Client: The site on thioredoxin-like protein SkfH is mostly loops, mixing oily side chains with exposed backbone and charged groups. How can a nanobody cover the oily parts while satisfying the polar groups it takes out of water?

The target sequence: METQKLNWPENLPWIYPSDQRSVPKGQHQLLYFWSVNCPHCEELTNHILQRVNELGIHLTCVHVPYTEEEKSADVVSEYAEEKNMTAPIVLDQNYEIVAKYKIQGLPSFCLFDQEGQLIDRKMGDTGWERILKRLEKHSIG

The starting nanobody: QLQLVESGGGLVQAGGSMRLSCAASRNFYNYPVGWHRQAPGKQRELVAKILFGLLDYADSVKGRFTISRDNTKNTVYLQMNSLKVEDTAVYYCAATDYDLDVTYWGQGTQVTVSS

Computed backbone of the complex, before any changes:
Amino acid sequence: METQKLNWPENLPWIYPSDQRSVPKGQHQLLYFWSVNCPHCEELTNHILQRVNELGIHLTCVHVPYTEEEKSADVVSEYAEEKNMTAPIVLDQNYEIVAKYKIQGLPSFCLFDQEGQLIDRKMGDTGWERILKRLEKHSIG
Amino acid sequence: QLQLVESGGGLVQAGGSMRLSCAASRNFYNYPVGWHRQAPGKQRELVAKILFGLLDYADSVKGRFTISRDNTKNTVYLQMNSLKVEDTAVYYCAATDYDLDVTYWGQGTQVTVSS
Repeated sequence: METQKLNWPENLPWIYPSDQRSVPKGQHQLLYFWSVNCPHCEELTNHILQRVNELGIHLTCVHVPYTEEEKSADVVSEYAEEKNMTAPIVLDQNYEIVAKYKIQGLPSFCLFDQEGQLIDRKMGDTGWERILKRLEKHSIG
Repeated sequence: QLQLVESGGGLVQAGGSMRLSCAASRNFYNYPVGWHRQAPGKQRELVAKILFGLLDYADSVKGRFTISRDNTKNTVYLQMNSLKVEDTAVYYCAATDYDLDVTYWGQGTQVTVSS
């Protein structure tokens, strides 16, 4: 019996723009993997933020650095403030989260059910559309 | 379609340096990119790979070769230092699109190291 639950590696840095801090119980949970220097991710991020709020889905943004400079909490925090990213951001500075969920590119998405069990993983430019279609089909929001 | 074009190859003396470039026809920043090489009569082998900030190298080139990328130019580089005759090969750039489960290859660029 093996359960693939949402778990965080210990001692990762977090950025909590506004009041979002922890995963509310009883909600579907989405991990959105992105980078400050991912050109496609900027436009997509705005759409994700809007839709998860409308659907009542808890969003955590996982920042995946491409350079040592991008590991800086200040760099990511400044970007988050500029782009009005209001979801919690975890900094995957040592690539532990991408390794755990076998993420091979950006953008990428992991969807967890209300009990924290991984139920879907999509990678690539069309990944969000496919996640969204699944969520709307199951009448989540 | 993603098109990859390698450049920068040529003739160099052993102990010398050379930089290869792999230019993409569109943004491929978010996909793993690798340099491979194939010497005459041998199988193609991975030389260096970049995925996010993760770098991986074949043992035979560690400490001599460096993979890097420039996102503003949609280009990945292979800096080759302390070149040896056994580094002589056609060098290929490859990028993998995991959404489509497709690997794109460039045409290759010849690197020849003379003693």

Consultant: We can judge that swap by swap, comparing each variant with the incumbent, the best design so far. Every complex here is a computed structure, and every outcome a prediction drawn from it, not a measurement. Numbering runs sequentially along each chain, without an antibody scheme.

Client: What happens with Y29E in CDR1 and D99E in CDR3?

Consultant: Computed binding goes down, so the starting design stays. Binder Y29 rests against target N37, C38 and Y66, a patch that E29 only grazes. Binder E99 loses the salt bridge D99 makes with target R130 and, despite hydrogen bonding to the backbone, brings its negative charge near target D125. Either swap could be responsible.

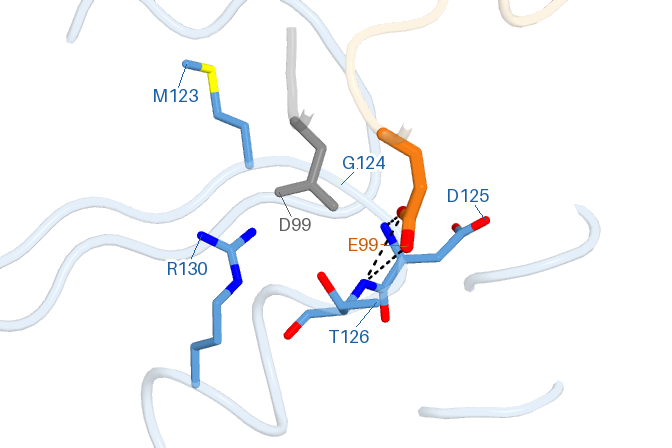
D99E beside target G124, D125, T126 and R130, with the old side chain gray, the new one orange and target residues blue. Each close-up shows one of several predicted models, with close polar atoms joined by dashes; the text follows the consensus of the predictions, so the two can differ.

Client: And F52L with G53Y, in CDR2?

Consultant: Predicted affinity is far lower, and both are dropped. Binder F52 nestles among target V64, Y66, Y95, V98, I103, G105 and L106, while the backbone of G53 hydrogen bonds to target P65 and Y95. The variant cannot be placed reliably, so lost aromatic packing and crowding at the former glycine are only plausible explanations.

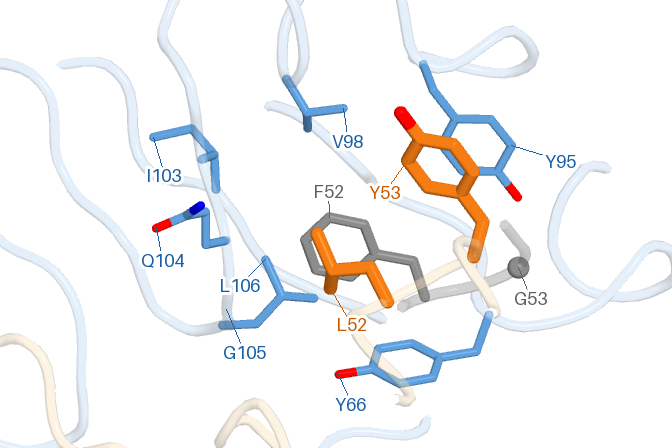
F52L and G53Y with target Y66, Y95, V98, I103 and L106.

Client: What about L51T and L54I, in the same loop?

Consultant: Predicted affinity increases, making this the incumbent. Binder position 51 still touches target Q104, and position 54 still lies against target Y95, so the contacts do not explain the gain. Threonine may suit a polar glutamine neighbour better, but this pair cannot apportion credit.

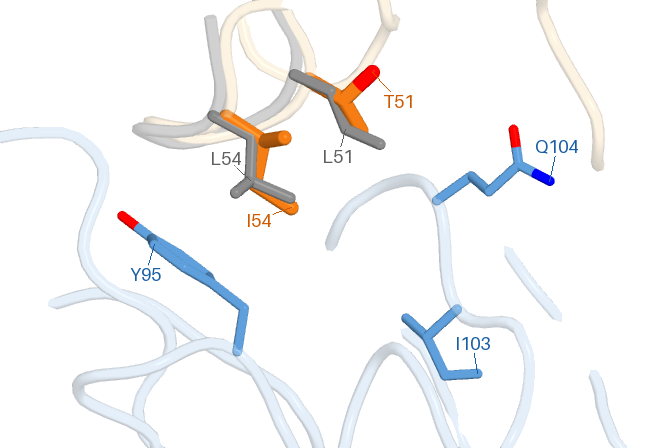
L51T and L54I with target Y95, I103 and Q104.

Client: How does Y29T fare?

Consultant: Computed binding goes up, and T29 is carried forward. The tyrosine hydrogen bonds to target S35 and covers N37, C38, P39 and Y66. Threonine keeps contact with Y66 and hydrogen bonds to the backbone of target L106. Binder N30 also gains a backbone bond to L106 and contact with G124, and binder N27 bonds to target D125, though F52 leaves Y66. The smaller residue seemingly lets CDR1 settle against the target's exposed backbone.

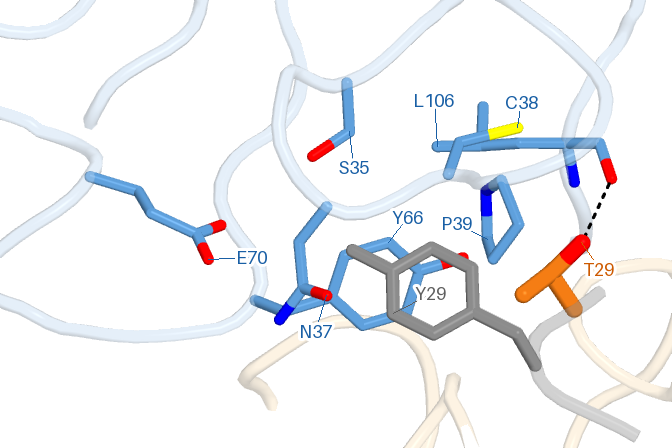
Y29T with target S35, N37, C38, P39, Y66 and L106.

Client: What do N30R and P32T do together?

Consultant: That variant is less likely to bind, by the model, so the incumbent stands. Arginine keeps the backbone-to-backbone bond with target L106 but loses the asparagine's other hydrogen bonds to L106 and D125. Binder T32 scarcely reaches target Q104, where the proline sits snugly. Either loss could matter.

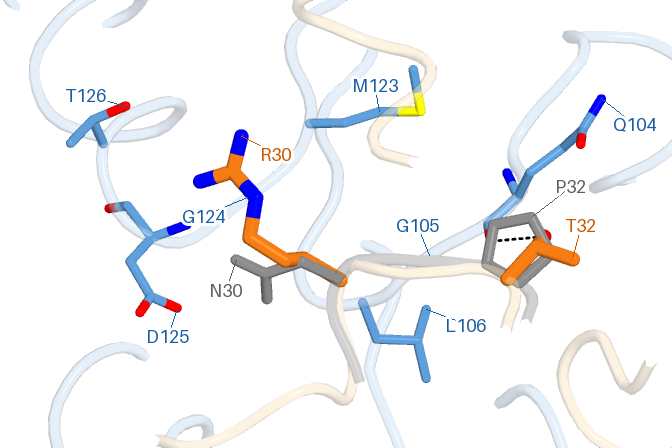
N30R and P32T with target Q104, L106, G124 and D125.

Client: And F52I with I54M?

Consultant: Predicted affinity decreases sharply, and neither is kept. In the incumbent, F52 occupies the target's hydrophobic patch and I54 leans on target Y95. No dependable arrangement emerges for the variant. A branched aliphatic chain may be a poor substitute for a flat ring, although the methionine could contribute.

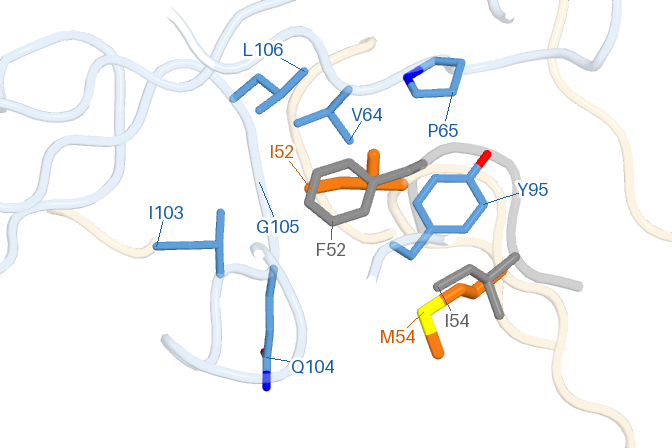
F52I and I54M with target V64, Y95, I103 and L106.

Client: What about N30G with T51N?

Consultant: Computed binding is about unchanged, and the incumbent stays. Binder G30 retains only the backbone bond to target L106, while N51 hydrogen bonds to target Q104 and the backbone of G105. Target D125 loses binder N27 and N30 but gains a salt bridge with R26 and a hydrogen bond with Y31. Gains may offset losses.

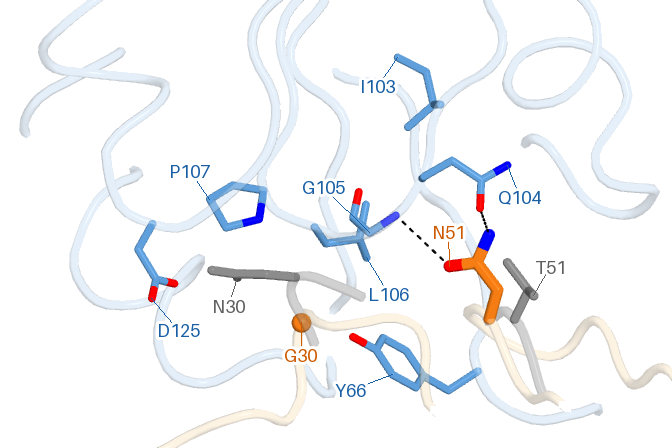
N30G and T51N with target Q104, G105, L106 and D125.

Client: What does Y31A do?

Consultant: Predicted affinity is lower, so Y31 remains. The tyrosine only brushes target Q104 and G105, and alanine makes no lasting contact. However, binder T29 loses its bonds to target L106, and N27 its bond to D125. The ring may help by supporting the shape of CDR1.

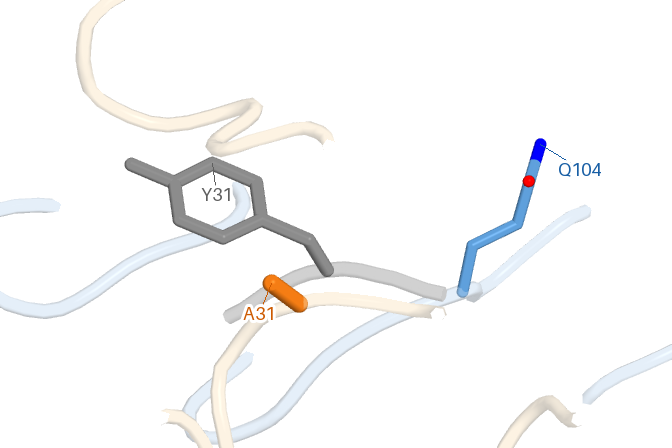
Y31A with target Q104.

Client: And I54Y with D99M?

Consultant: Computed binding goes down steeply, and both are discarded. Binder Y54 hardly meets target Y95. Methionine cannot keep the aspartate's salt bridge to target R130, and it leaves M123 for H40, P107 and D125. The nanobody shifts and T29 loses its bonds to target L106. Lost charge pairing is a reasonable suspect, but neither swap is isolated.

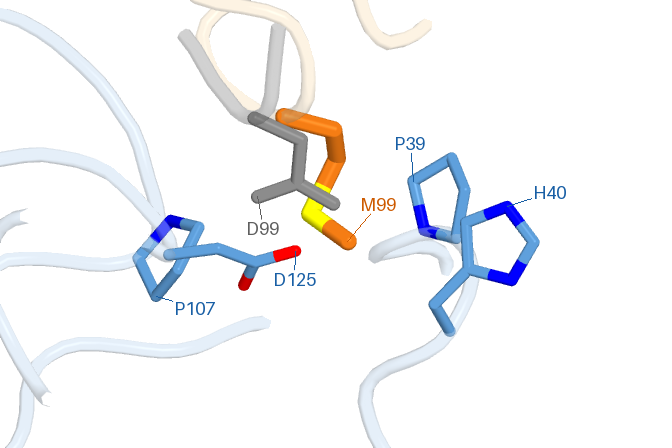
D99M with target P39, H40, P107 and D125, the old binder laid onto the new pose.

Client: How about P32T alone?

Consultant: The model makes this variant far less likely to bind, so proline stays. Contact with target Q104 fades, the binder moves, and the bonds from T29 to target L106 and from N27 to target D125 disappear. Proline's rigidity probably helps position CDR1. The penalty is milder when N30R accompanies this swap, which suggests that the effects do not simply add.

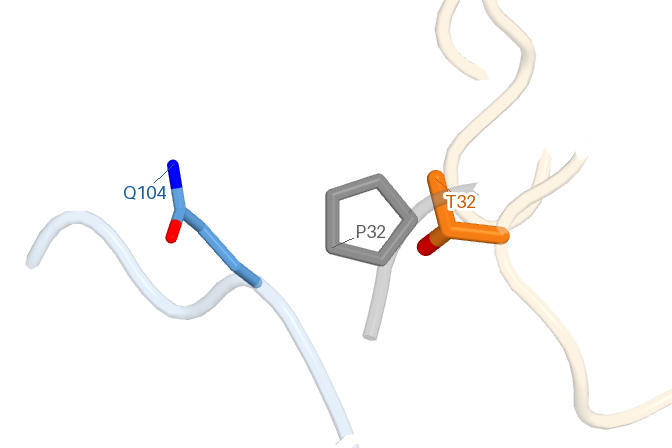
P32T with target Q104.

Client: What comes of T29Y with Y31R?

Consultant: Predicted affinity decreases, leaving the incumbent in place. Binder Y29 returns to target S35, N37, C38 and P39, and R31 forms a salt bridge with target D125. But position 29 gives up its bonds to target L106, and binder N30 loses G124 and the D125 backbone. The added packing and charge pair apparently do not compensate.

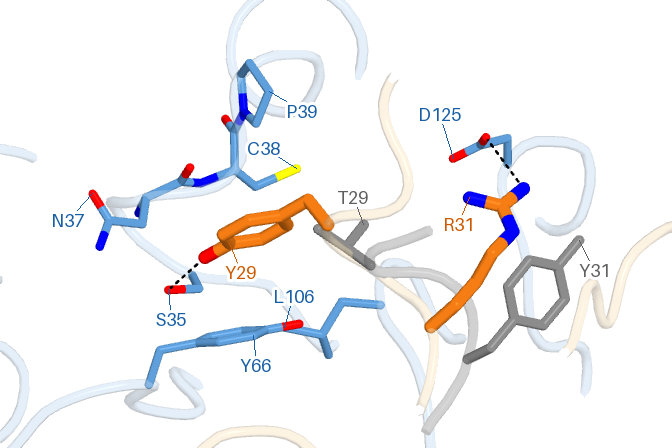
T29Y and Y31R with target S35, N37, Y66, L106 and D125.

Client: And N30H?

Consultant: Predicted affinity is much lower, so N30 is retained. Histidine lies against target P39 and Y66, abandoning the hydrogen bonds to L106 and D125. Its rigid ring may not fit where asparagine does. Both glycine and flexible arginine keep the backbone bond to L106 in their paired variants.

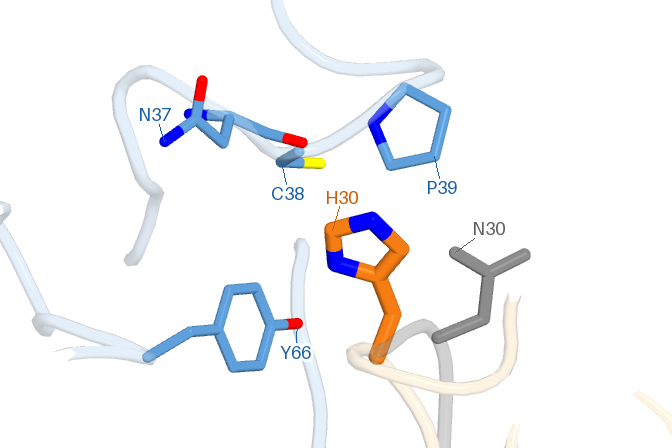
N30H with target N37, C38, P39 and Y66, the old binder laid onto the new pose.

Client: What about T29R?

Consultant: Computed binding goes down a long way, and threonine stays. Arginine reaches target N37 and C38 and still touches Y66, but loses the bonds to L106. Binder N27 and N30 lose bonds to target D125 as well. As with tyrosine, a large side chain seems to draw CDR1 away from that backbone.

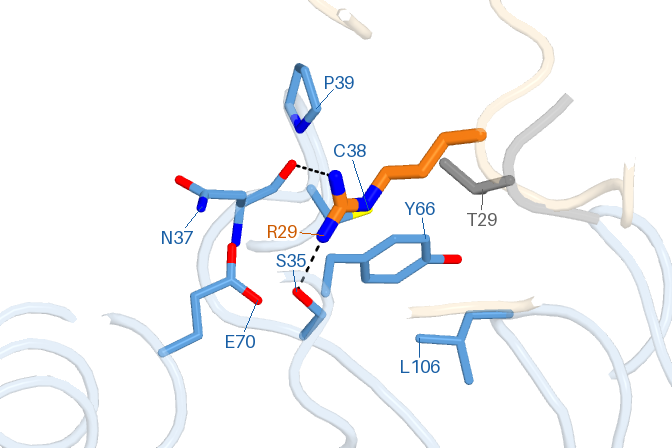
T29R with target N37, C38, Y66 and L106.

Client: How does I54L compare?

Consultant: It is less likely to bind, by the model, so I54 is kept. Both isomers rest on target Y95, and the contacts do not reveal the difference. This reversal does isolate a predicted preference for isoleucine, while leaving the contribution of L51T unresolved.

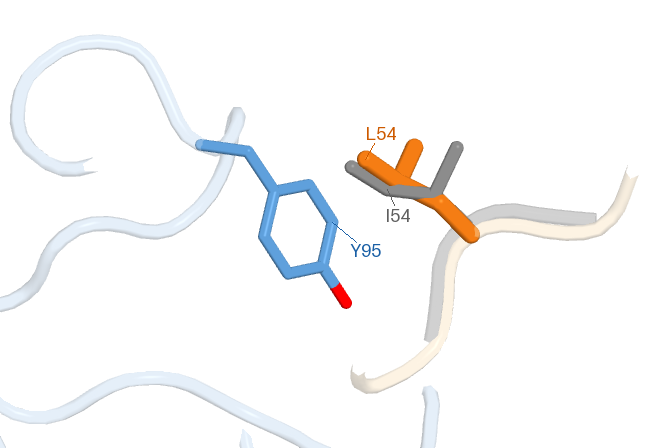
I54L with target Y95.

Client: And N30D with F52A?

Consultant: Predicted affinity decreases greatly, and the incumbent holds. The variant has no trustworthy placement from which to read contacts. Alanine removes the ring that fills the hydrophobic patch, and aspartate could repel target D125, which binder N30 hydrogen bonds to. Both explanations are inferences.

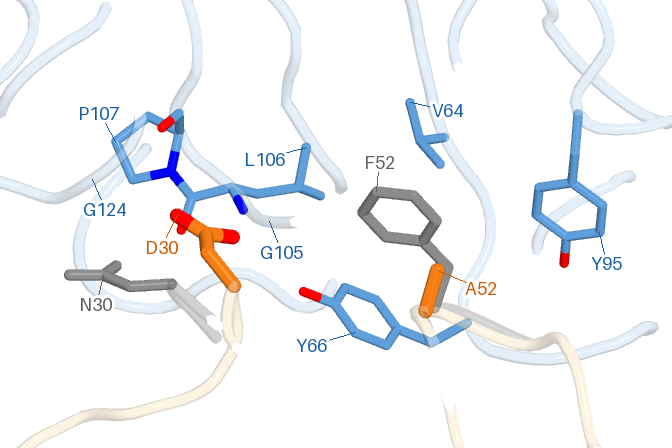
F52A and N30D with target V64, Y95, L106 and G124, the variant laid onto the earlier design's pose.

Client: Which design comes out best overall?

Consultant: The one carrying Y29T, L51T and L54I. Its predicted affinity is higher than the starting design's, with moderate confidence in the modelled interface.

Its sequence: QLQLVESGGGLVQAGGSMRLSCAASRNFTNYPVGWHRQAPGKQRELVAKITFGILDYADSVKGRFTISRDNTKNTVYLQMNSLKVEDTAVYYCAATDYDLDVTYWGQGTQVTVSS

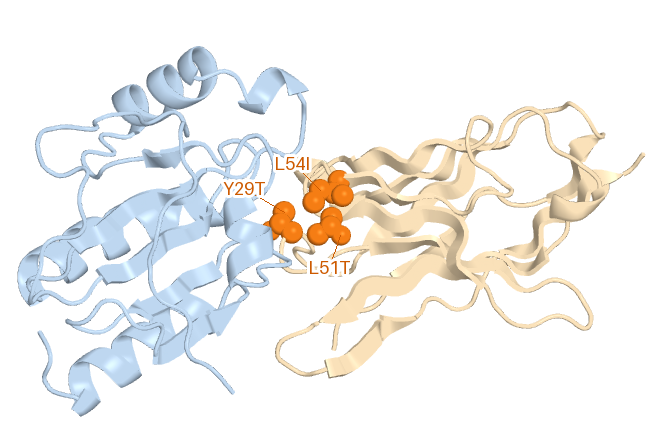
The whole final complex, target pale blue and binder pale orange, with the side chains from Y29T, L51T and L54I as orange spheres.

Client: So what does this target want from a binder?

Consultant: The predictions favor a hydrophobic anchor beside a loop that hydrogen bonds to the target's backbone. In CDR2, that means F52 among target V64, Y95, V98, I103 and L106, with G53 and I54 meeting Y95. Every variant lacking F52 has far lower computed binding, though each carries another swap.

In CDR1, they favor compact polar residues: T29 and N30 bonding to the backbone of target L106, and N27 and N30 engaging target D125. Binder Y31 and P32 appear to support that arrangement. Binder T51 and Y98 meet target Q104, and an acidic D99 pairs with target R130, although its value is never isolated.

The predictions argue against large side chains at binder position 29, histidine at 30, and trimming Y31 or loosening P32. Extra contact around target N37 to P39 looks like a poor trade when it costs the hydrogen bonds to L106 and D125.